# Substitutions in a minibinder against a Paenibacillus DUF402 protein

The target was a DUF402 domain-containing protein from Paenibacillus.

Target sequence: MKRKHADRSDWKRIESRDFAIMHQVTEDFSGHVTLLHFHAVRAPLIKKMDGRKLVLADAGYYWMQHFPQGERYSVTTMLNDKEEVVQWYVDICEPPELDERGIPYYDDLYLDVVLLPSGQIFLLDEEELDEALRLGRIAEEQYRLASEEAHKLMEHITELAAVRNGMHDFRKLKPLLRPDPNG

Starting binder sequence: SKLKEEMEDLVEEIEDQLAVVYQDMPKEQMEEHARAMRRVRDLVKNMKKSEEYKEKVRRRLRRMRKILYGGFTDPTDEEKEEILELMKQVLELA

Predicted complex (target, then binder):
């Protein structure tokens, strides 16, 4: 399991960034929403998905992240420098908490669900979860919870507030961006 | 084949991530990693082995990718050592 912080303060690939955070309560969402804007990177983050290269992070790109309160997932909306969605990336995780700076952090539970703008959905790293169980790094109940959560998300990912209404939240967060001193 | 194509894609992804990691790695360590990774790439490109052998290689390549990609965070010193060990294990399977 890897611990992740919403501002990616420990990730050296990102050389400079702005950061914003808000707490939002609406009819269909309650939790924190964060926005990163990357100004400089050591190299573009490129991932191959279904035979195609996707640039997930580069100068000018944004990562917006939704942390629904009490849930075992978080949704990262990755936007290019033209503010177009490149992908939605859903981490299956232990419920996120706030660090001493008030920044969300969470422990990743191996599985990820990806939605592309084309509508394609992928479940990633099932073999890593299986290996973790076999080696005794997680209990059978953790395995079941992670697997069940991921499969529910695959069925309902397009219905999530972060996916349906994310651009509204993006527009709210964008003017709140400030240089991240920890970056 | 589909399995070989997957392994070649994994190698490319691993090499792209290692290029960033190498920028902060001591020169001697980086050179050892790079030599091992070049040998892994050549092995995968020229592989004519059973599907069982290919699966053993693929599993190790996927573990390397998970370490390098899996958190959108930097690998630890321990994880860098694990990556090198995985490369050596792939080469020993040959």
């Amino acid at each position: 399991m890897k611990r992740k912080h919403a501002d990616r303060s420990d990730w050296k690939r990102i050389e400079s960034r702005d950061f914003a955070i808000m707490h939002q309560v609406t009819e269909d969402f309650s939790g924190h929403v964060t926005l990163l804007h990357f100004h400089a990177v050591r190299a573009p983050l490129i991932k191959k998905m279904d035979g195609r290269k996707l640039v997930l992070a580069d100068a000018g790109y944004y990562w917006m992240q939704h942390f629904p309160q009490g849930e075992r997932y978080s949704v990262t909306t990755m936007l290019n420098d033209k503010e177009e969605v490149v992908q939605w990336y859903v981490d299956i995780c232990e419920p996120p908490e706030l660090d001493e700076r008030g920044i969300p952090y969470y422990d990743d539970l191996y599985l990820d669900v990806v939605l592309l703008p084309s509508g394609q959905i992928f479940l990633l790293d099932e073999e890593e979860l299986d290996e973790a169980l076999r080696l005794g790094r997680i209990a059978e109940e953790q395995y079941r919870l992670a697997s069940e959560e991921a499969h529910k998300l695959m069925e309902h990912i397009t219905e999530l507030a972060a996916v349906r209404n994310g651009m509204h939240d993006f527009r709210k967060l964008k003017p709140l961006l400030r240089p991240d001193p920890n970056g | 084949s589909k399995l070989k194509e997957e392994m070649e894609d994994l190698v490319e992804e691993i090499e792209d991530q290692l290029a960033v990691v190498y920028q902060d790695m001591p020169k001697e360590q980086m050179e050892e990693h790079a030599r091992a990774m070049r040998r892994v790439r050549d092995l995968v490109k020229n592989m004519k082995k059973s599907e069982e052998y290919k699966e053993k290689v693929r599993r190790r390549l996927r573990r390397m990718r998970k370490i390098l990609y899996g958190g959108f965070t930097d690998p630890t010193d321990e994880e860098k050592e694990e990556i090198l060990e995985l490369m050596k294990q792939v080469l020993e399977l040959a």

All structures and outcomes here were computed rather than measured, and real binding may differ.

## E to D at position 12, E to M at position 13, R to D at position 63

Summary for these substitutions: a predicted setback against the starting binder, which remained the incumbent. In binder helix 1, the shorter D12 kept a salt bridge to target K48 but lost the one to K53. M13 rested against target K47, giving up a hydrogen bond to the K48 backbone. In helix 3, D63 lost the bridge to target E128. Fewer polar links may explain the decline.

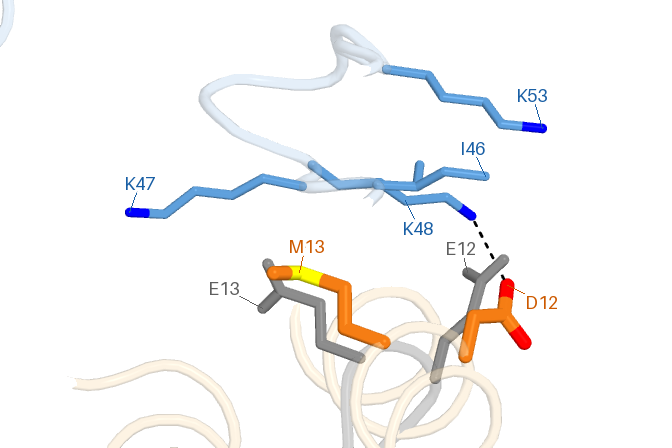
E to M at position 13 and E to D at position 12 near target K47, K48 and K53, with old side chains gray, new ones orange and target residues blue. In every panel, a dashed line is a polar contact in that particular model; a bond that most other predictions lack is treated as absent in the text.

## E to I at position 13, F to A at position 72

Here, predicted binding was greatly diminished, and the variant was dropped. Binder F72, in the loop after helix 3, had nestled among target W11, L45, W63, M78 and Y89. A72 reached only the tryptophans, probably leaving this hydrophobic pocket underfilled. I13 also traded a hydrogen bond for packing against target K47 and K48.

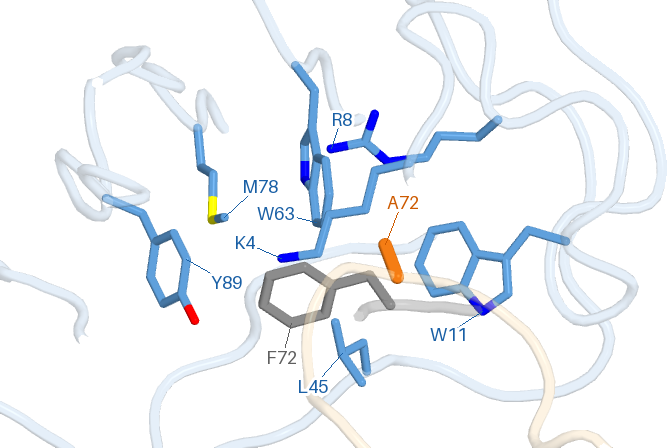
F to A at position 72, with target W11, L45, W63, M78 and Y89.

## E to Q at position 13, Q to E at position 17, V to L at position 20

Introduced into helix 1, these substitutions improved predicted binding and made a new incumbent. E17 turned a hydrogen bond with target R13 into a salt bridge, and L20 lay against A43, where valine had met R13. These gains may have outweighed a loosening around target K48, which Q13 only grazed and binder E12 no longer bridged.

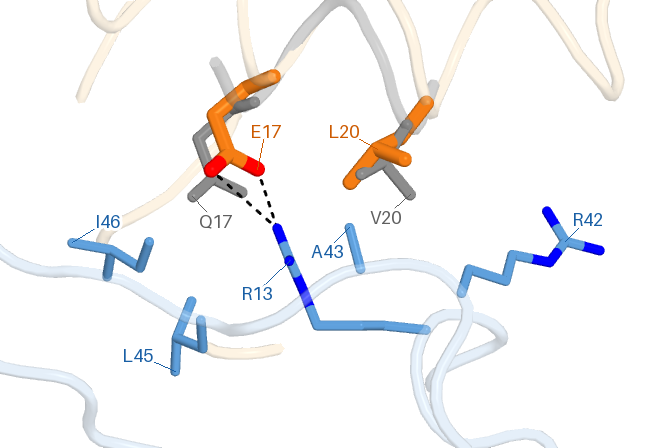
V to L at position 20 and Q to E at position 17, with target R13 and A43.

## R to H at position 62, R to F at position 63, F to L at position 72

With the binder modified this way, predicted affinity fell, and the incumbent stayed. The arginines had formed salt bridges with target E127 and E128; H62 offered a hydrogen bond to E128, and F63 only packing. L72 retained just W63 and Y89 of the target pocket. Either the lost charge pairing or the poorer filling could have been responsible.

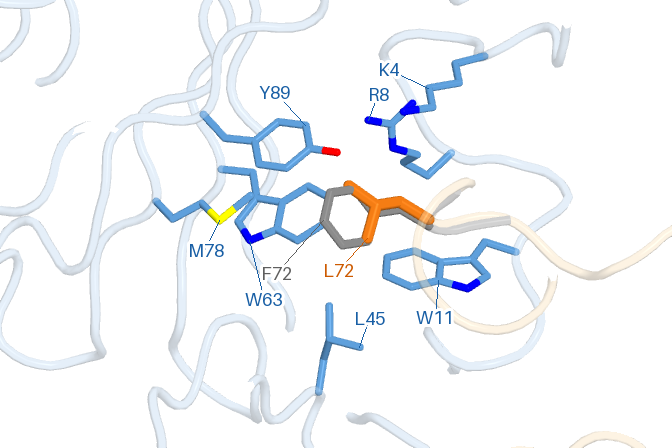
F to L at position 72, with target W11, W63 and Y89.

## K to Y at position 66, D to M at position 74

This variant was predicted to bind about as well as the incumbent and was not adopted. Y66, in helix 3, surrendered salt bridges to target D112 and D125 but lay against Y110, D125 and E128. In the loop, M74 stayed against target W11 and K12 without the hydrogen bond to the K12 backbone. New bridges from binder R59 to target E127 and E128 may have compensated.

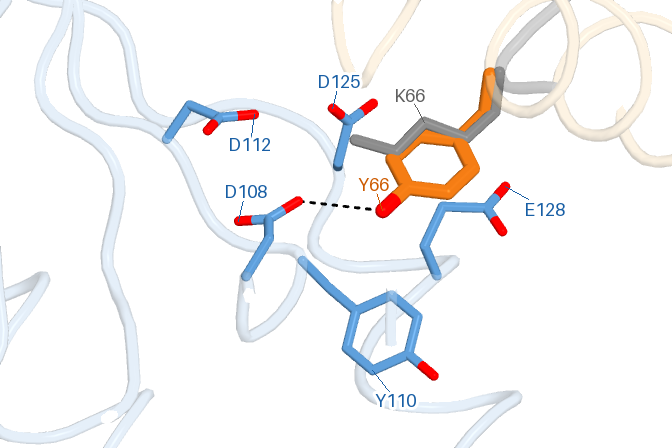
K to Y at position 66, with target Y110, D112, D125 and E128.

## L to M at position 3, T to S at position 73

Summary for this pair: a predicted improvement, carried forward. Loop residue T73 had only brushed the target, whereas the smaller S73 sat against K2 and hydrogen-bonded to it. Binder F72 also reached target L56. Position 3, in helix 1, had no lasting contact before or after, so a better-seated loop is plausible, though serine was not tested alone.

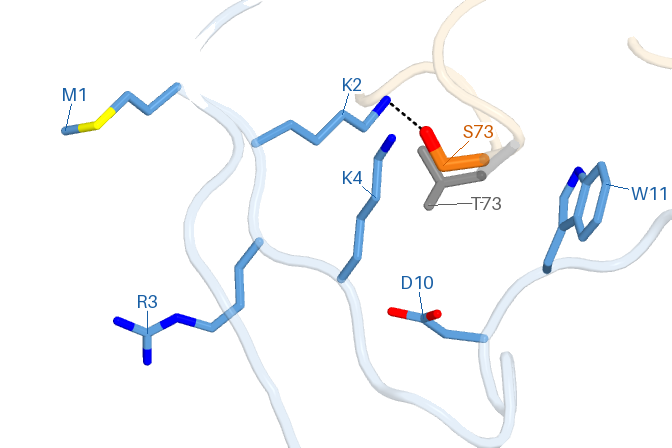
T to S at position 73, with target K2, R3, K4 and W11.

## E to K at position 79, E to D at position 82

Here, modelled binding was sharply diminished, and the incumbent stood. E79, in helix 4, had formed a salt bridge with target K2. K79 lost it and sat near target R137, probably replacing attraction with repulsion. D82 lost the glutamate's faint contact with R137.

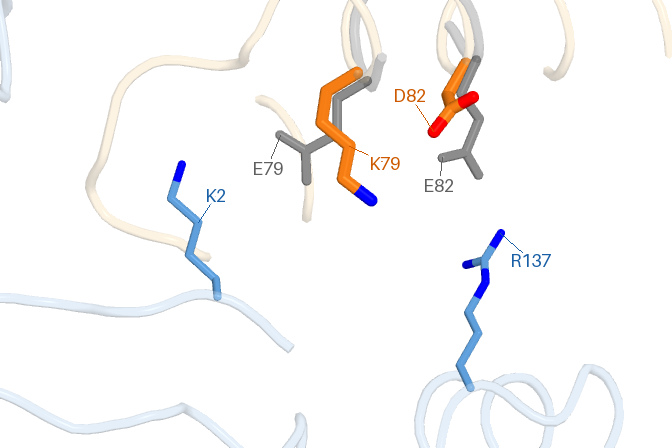
E to K at position 79 and E to D at position 82, with target K2 and R137.

## E to D at position 12, E to Q at position 17, K to R at position 66

Introduced together, these substitutions were a large predicted setback and were discarded. Q17 reduced the salt bridge with target R13 to a hydrogen bond, and D12 lost a marginal contact with K48. Yet R66 kept the bridges to target D112 and D125 and added D108. The contacts did not readily explain so steep a fall.

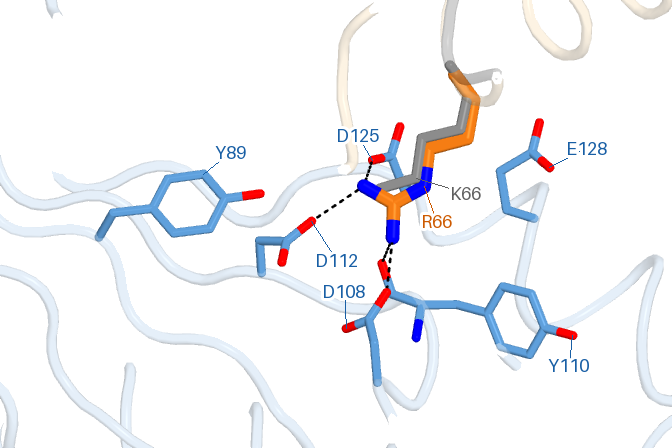
K to R at position 66, with target D108, Y110, D112 and D125.

## S to E at position 73, P to Y at position 75

With these loop substitutions, predicted affinity fell steeply, and the incumbent was kept. S73 had hydrogen-bonded to target K2, which P75 had skimmed. The variant could not be placed reliably on the target, so its contacts were unknown. Removing a rigid proline and adding bulk might have disturbed the loop.

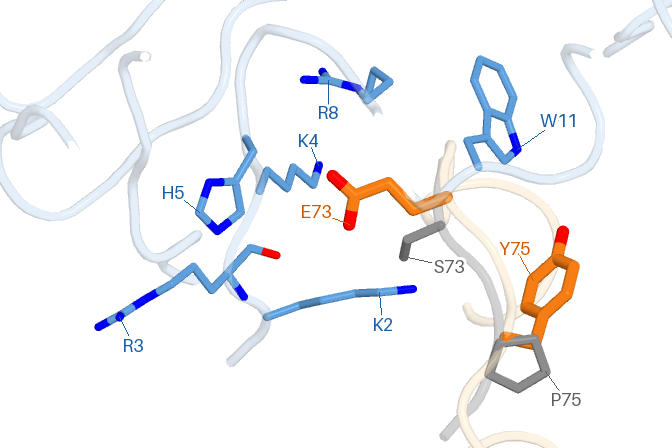
S to E at position 73 and P to Y at position 75, with target K2, K4 and W11.

## L to W at position 20, F to Y at position 72

This variant was predicted to bind more loosely and was set aside. W20 touched target R42 as well as A43, while Y72 kept the pocket contacts except L56. Binder E55 also came near the like-charged target E127. A hydroxyl may suit the hydrophobic pocket poorly, but tryptophan's bulk could equally have mattered.

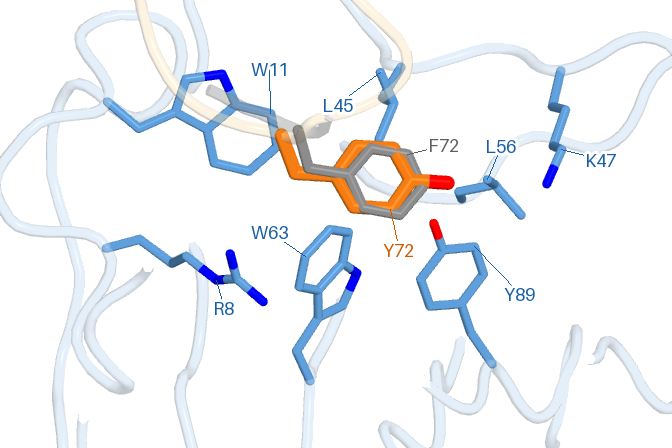
F to Y at position 72, with target W11, L45, L56, W63 and Y89.

## D to E at position 24, Y to E at position 69

Summary for these substitutions: a predicted setback, leaving the incumbent in place. E24, in helix 1, preserved salt bridges to target K12 and R42. In helix 3, Y69 had lain against target L45 and I46 and hydrogen-bonded to the I46 backbone; E69 only leaned on K47, without a salt bridge. A charge beside this largely nonpolar strand may have been costly.

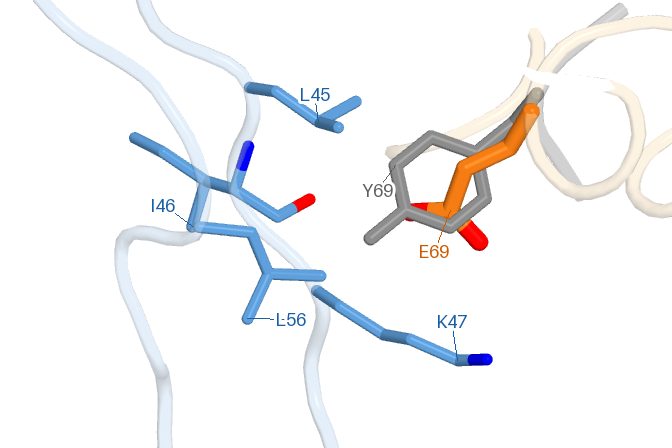
Y to E at position 69, with target L45, I46 and K47.

## L to A at position 20, R to M at position 63

Here, expected binding was greatly diminished, and neither substitution was kept. A20 no longer reached target A43. M63 exchanged the bridge to target E128 for contacts with Y110, E128, E131 and A132. Although binder R62 picked up E128, contacts loosened around binder positions 69 to 72, suggesting a wider shift in fit.

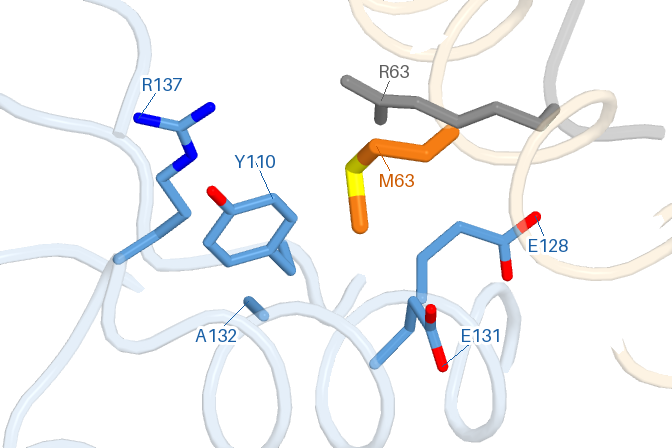
R to M at position 63, with target Y110, E128, E131 and A132.

## D to Y at position 16, Y to V at position 69

Introduced into the incumbent, this pair improved predicted binding and was carried forward. In helix 1, D16 had made no lasting contact, but Y16 reached the backbone of target P44 with a hydrogen bond. Binder Q13 gained one to the target K48 backbone. V69 gave up target L45 and I46 for K47, as E69 had, but without a charge. Firmer anchoring of helix 1 may have paid for the lost ring.

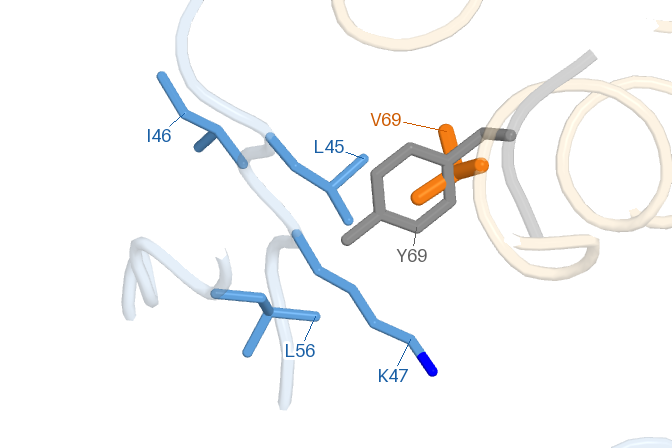
Y to V at position 69, with target L45, I46 and K47.

## Y to R at position 16, F to L at position 72

Through these substitutions, predicted affinity fell, so the incumbent remained. R16 lost the hydrogen bond to target P44 and only grazed I46. L72 gained a backbone hydrogen bond to target R8 but left W11 and L45, again suggesting that leucine filled the pocket less well.

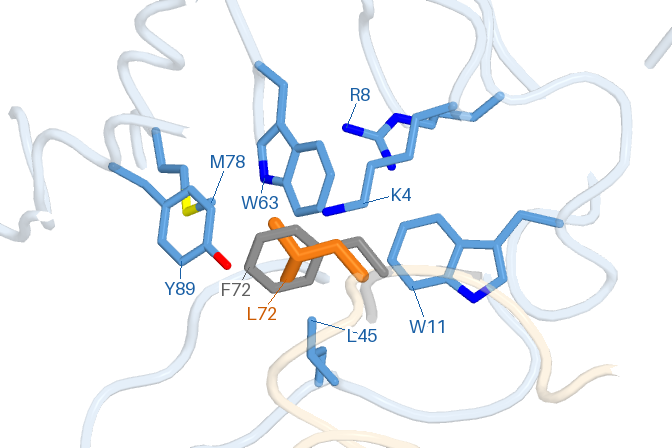
F to L at position 72, with target R8, W11, L45 and W63.

## D to K at position 9, D to Y at position 24

This variant was expected to bind more loosely and was not kept. K9 lost the salt bridge to target K48. Y24 lay against target K12 and R42, with a hydrogen bond to R42 replacing the bridge. Both removed acids from helix 1, probably weakening its attraction to this basic surface.

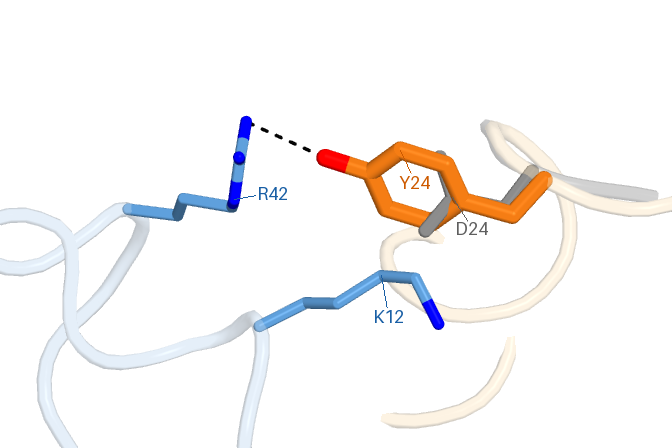
D to Y at position 24, with target K12 and R42.

## F to W at position 72, E to A at position 79

Summary for this pair: a predicted setback, with the incumbent unchanged. The larger W72 reached target K4 and R8 but lost L45, while A79 abandoned the bridge to K2. An altered pocket fit, the missing charge or both could account for it.

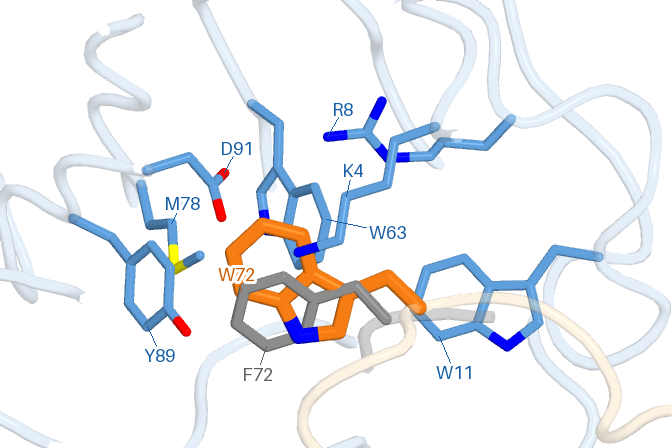
F to W at position 72, with target K4, R8, W11 and W63.

## G to W at position 70, G to Q at position 71, D to V at position 74

Here, predicted binding was sharply diminished, and the variant was rejected. The glycines ending helix 3 had scarcely met the target; W70 now touched K47, L56 and Y89, and Q71 touched K2. V74 lost hydrogen bonds to target K2 and K12, along with contact with W11. Since M74 had been tolerated in a neutral variant, replacing the glycines may have been the greater problem, perhaps straining the turn into the loop.

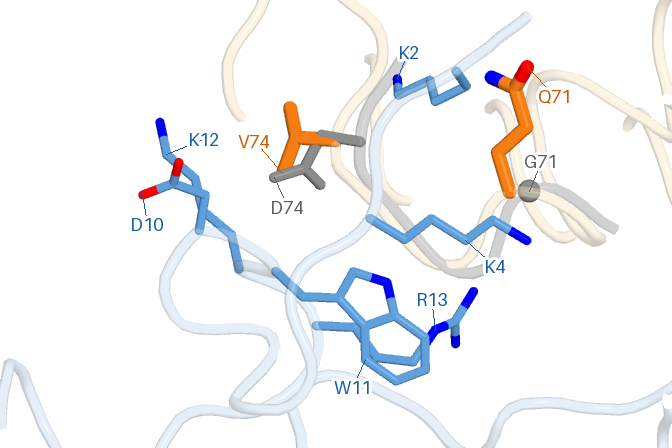
D to V at position 74 and G to Q at position 71, with target K2, W11 and K12.

## E to M at position 17, L to I at position 20, K to I at position 66

Introduced together, these substitutions were a large predicted setback and were not retained. M17 lay against target R13 and L45 with no salt bridge, and I20 touched R42 and A43. I66 lost the bridges to target D112 and D125 and the hydrogen bond to the Y110 backbone. Since the Y66 variant had held steady without those bridges, their loss may not have been the whole explanation.

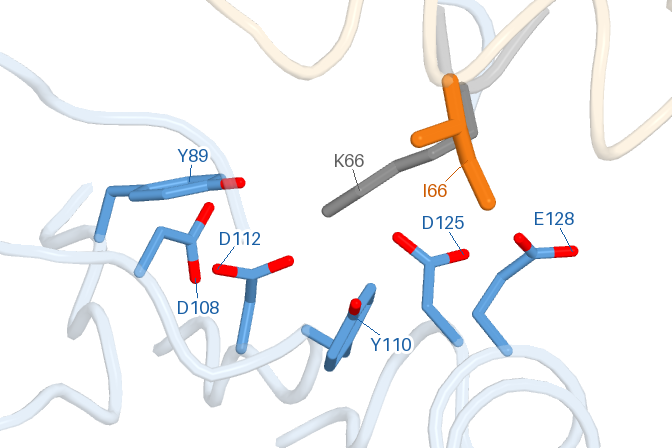
K to I at position 66, with target Y110, D112, D125 and E128.

## The resulting binder

The best design carried M3, Q13, Y16, E17, L20, V69 and S73. It was predicted to bind far better than the start, with a confidently modelled interface.

Final binder sequence: SKMKEEMEDLVEQIEYELALVYQDMPKEQMEEHARAMRRVRDLVKNMKKSEEYKEKVRRRLRRMRKILVGGFSDPTDEEKEEILELMKQVLELA

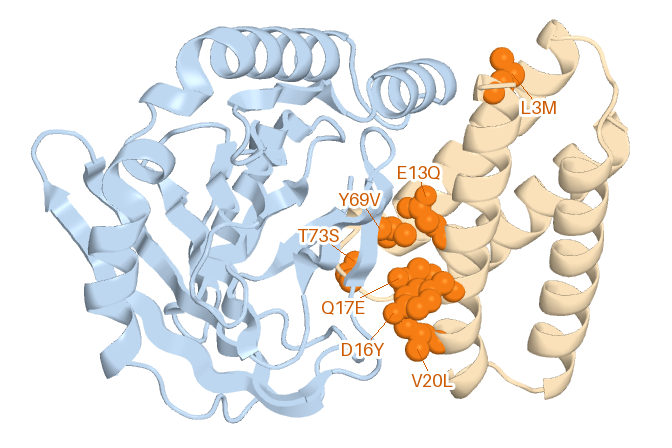
The final complex, with the target pale blue, the binder pale orange and side chains differing from the start as orange spheres.

## What the predictions favored

Substitutions always came in groups, so preferences at single positions are inferences.

The predictions favored phenylalanine at binder position 72, in the pocket of target W11, L45, W63, M78 and Y89; every variant with another residue there fared worse. Around it, they favored glycines at 70 and 71, a small serine at 73 and proline at 75.

Elsewhere they favored complementary charges. Binder D9, E17, D24 and E79 paired with target K48, R13, R42 and K2, while binder R62, R63 and K66 met the acidic patch of target E127, E128, D112 and D125. Tyrosine was tolerated at 66 in one combination. Along target A43 to K48, the preferred binder residues were hydrogen-bonding Q13 and Y16, medium-sized hydrophobic L20 and uncharged V69.

The predictions argued against reversing the paired charges, removing the acid at 17 or 79, and crowding the turn and loop. Extra contacts alone did not reliably improve predicted binding.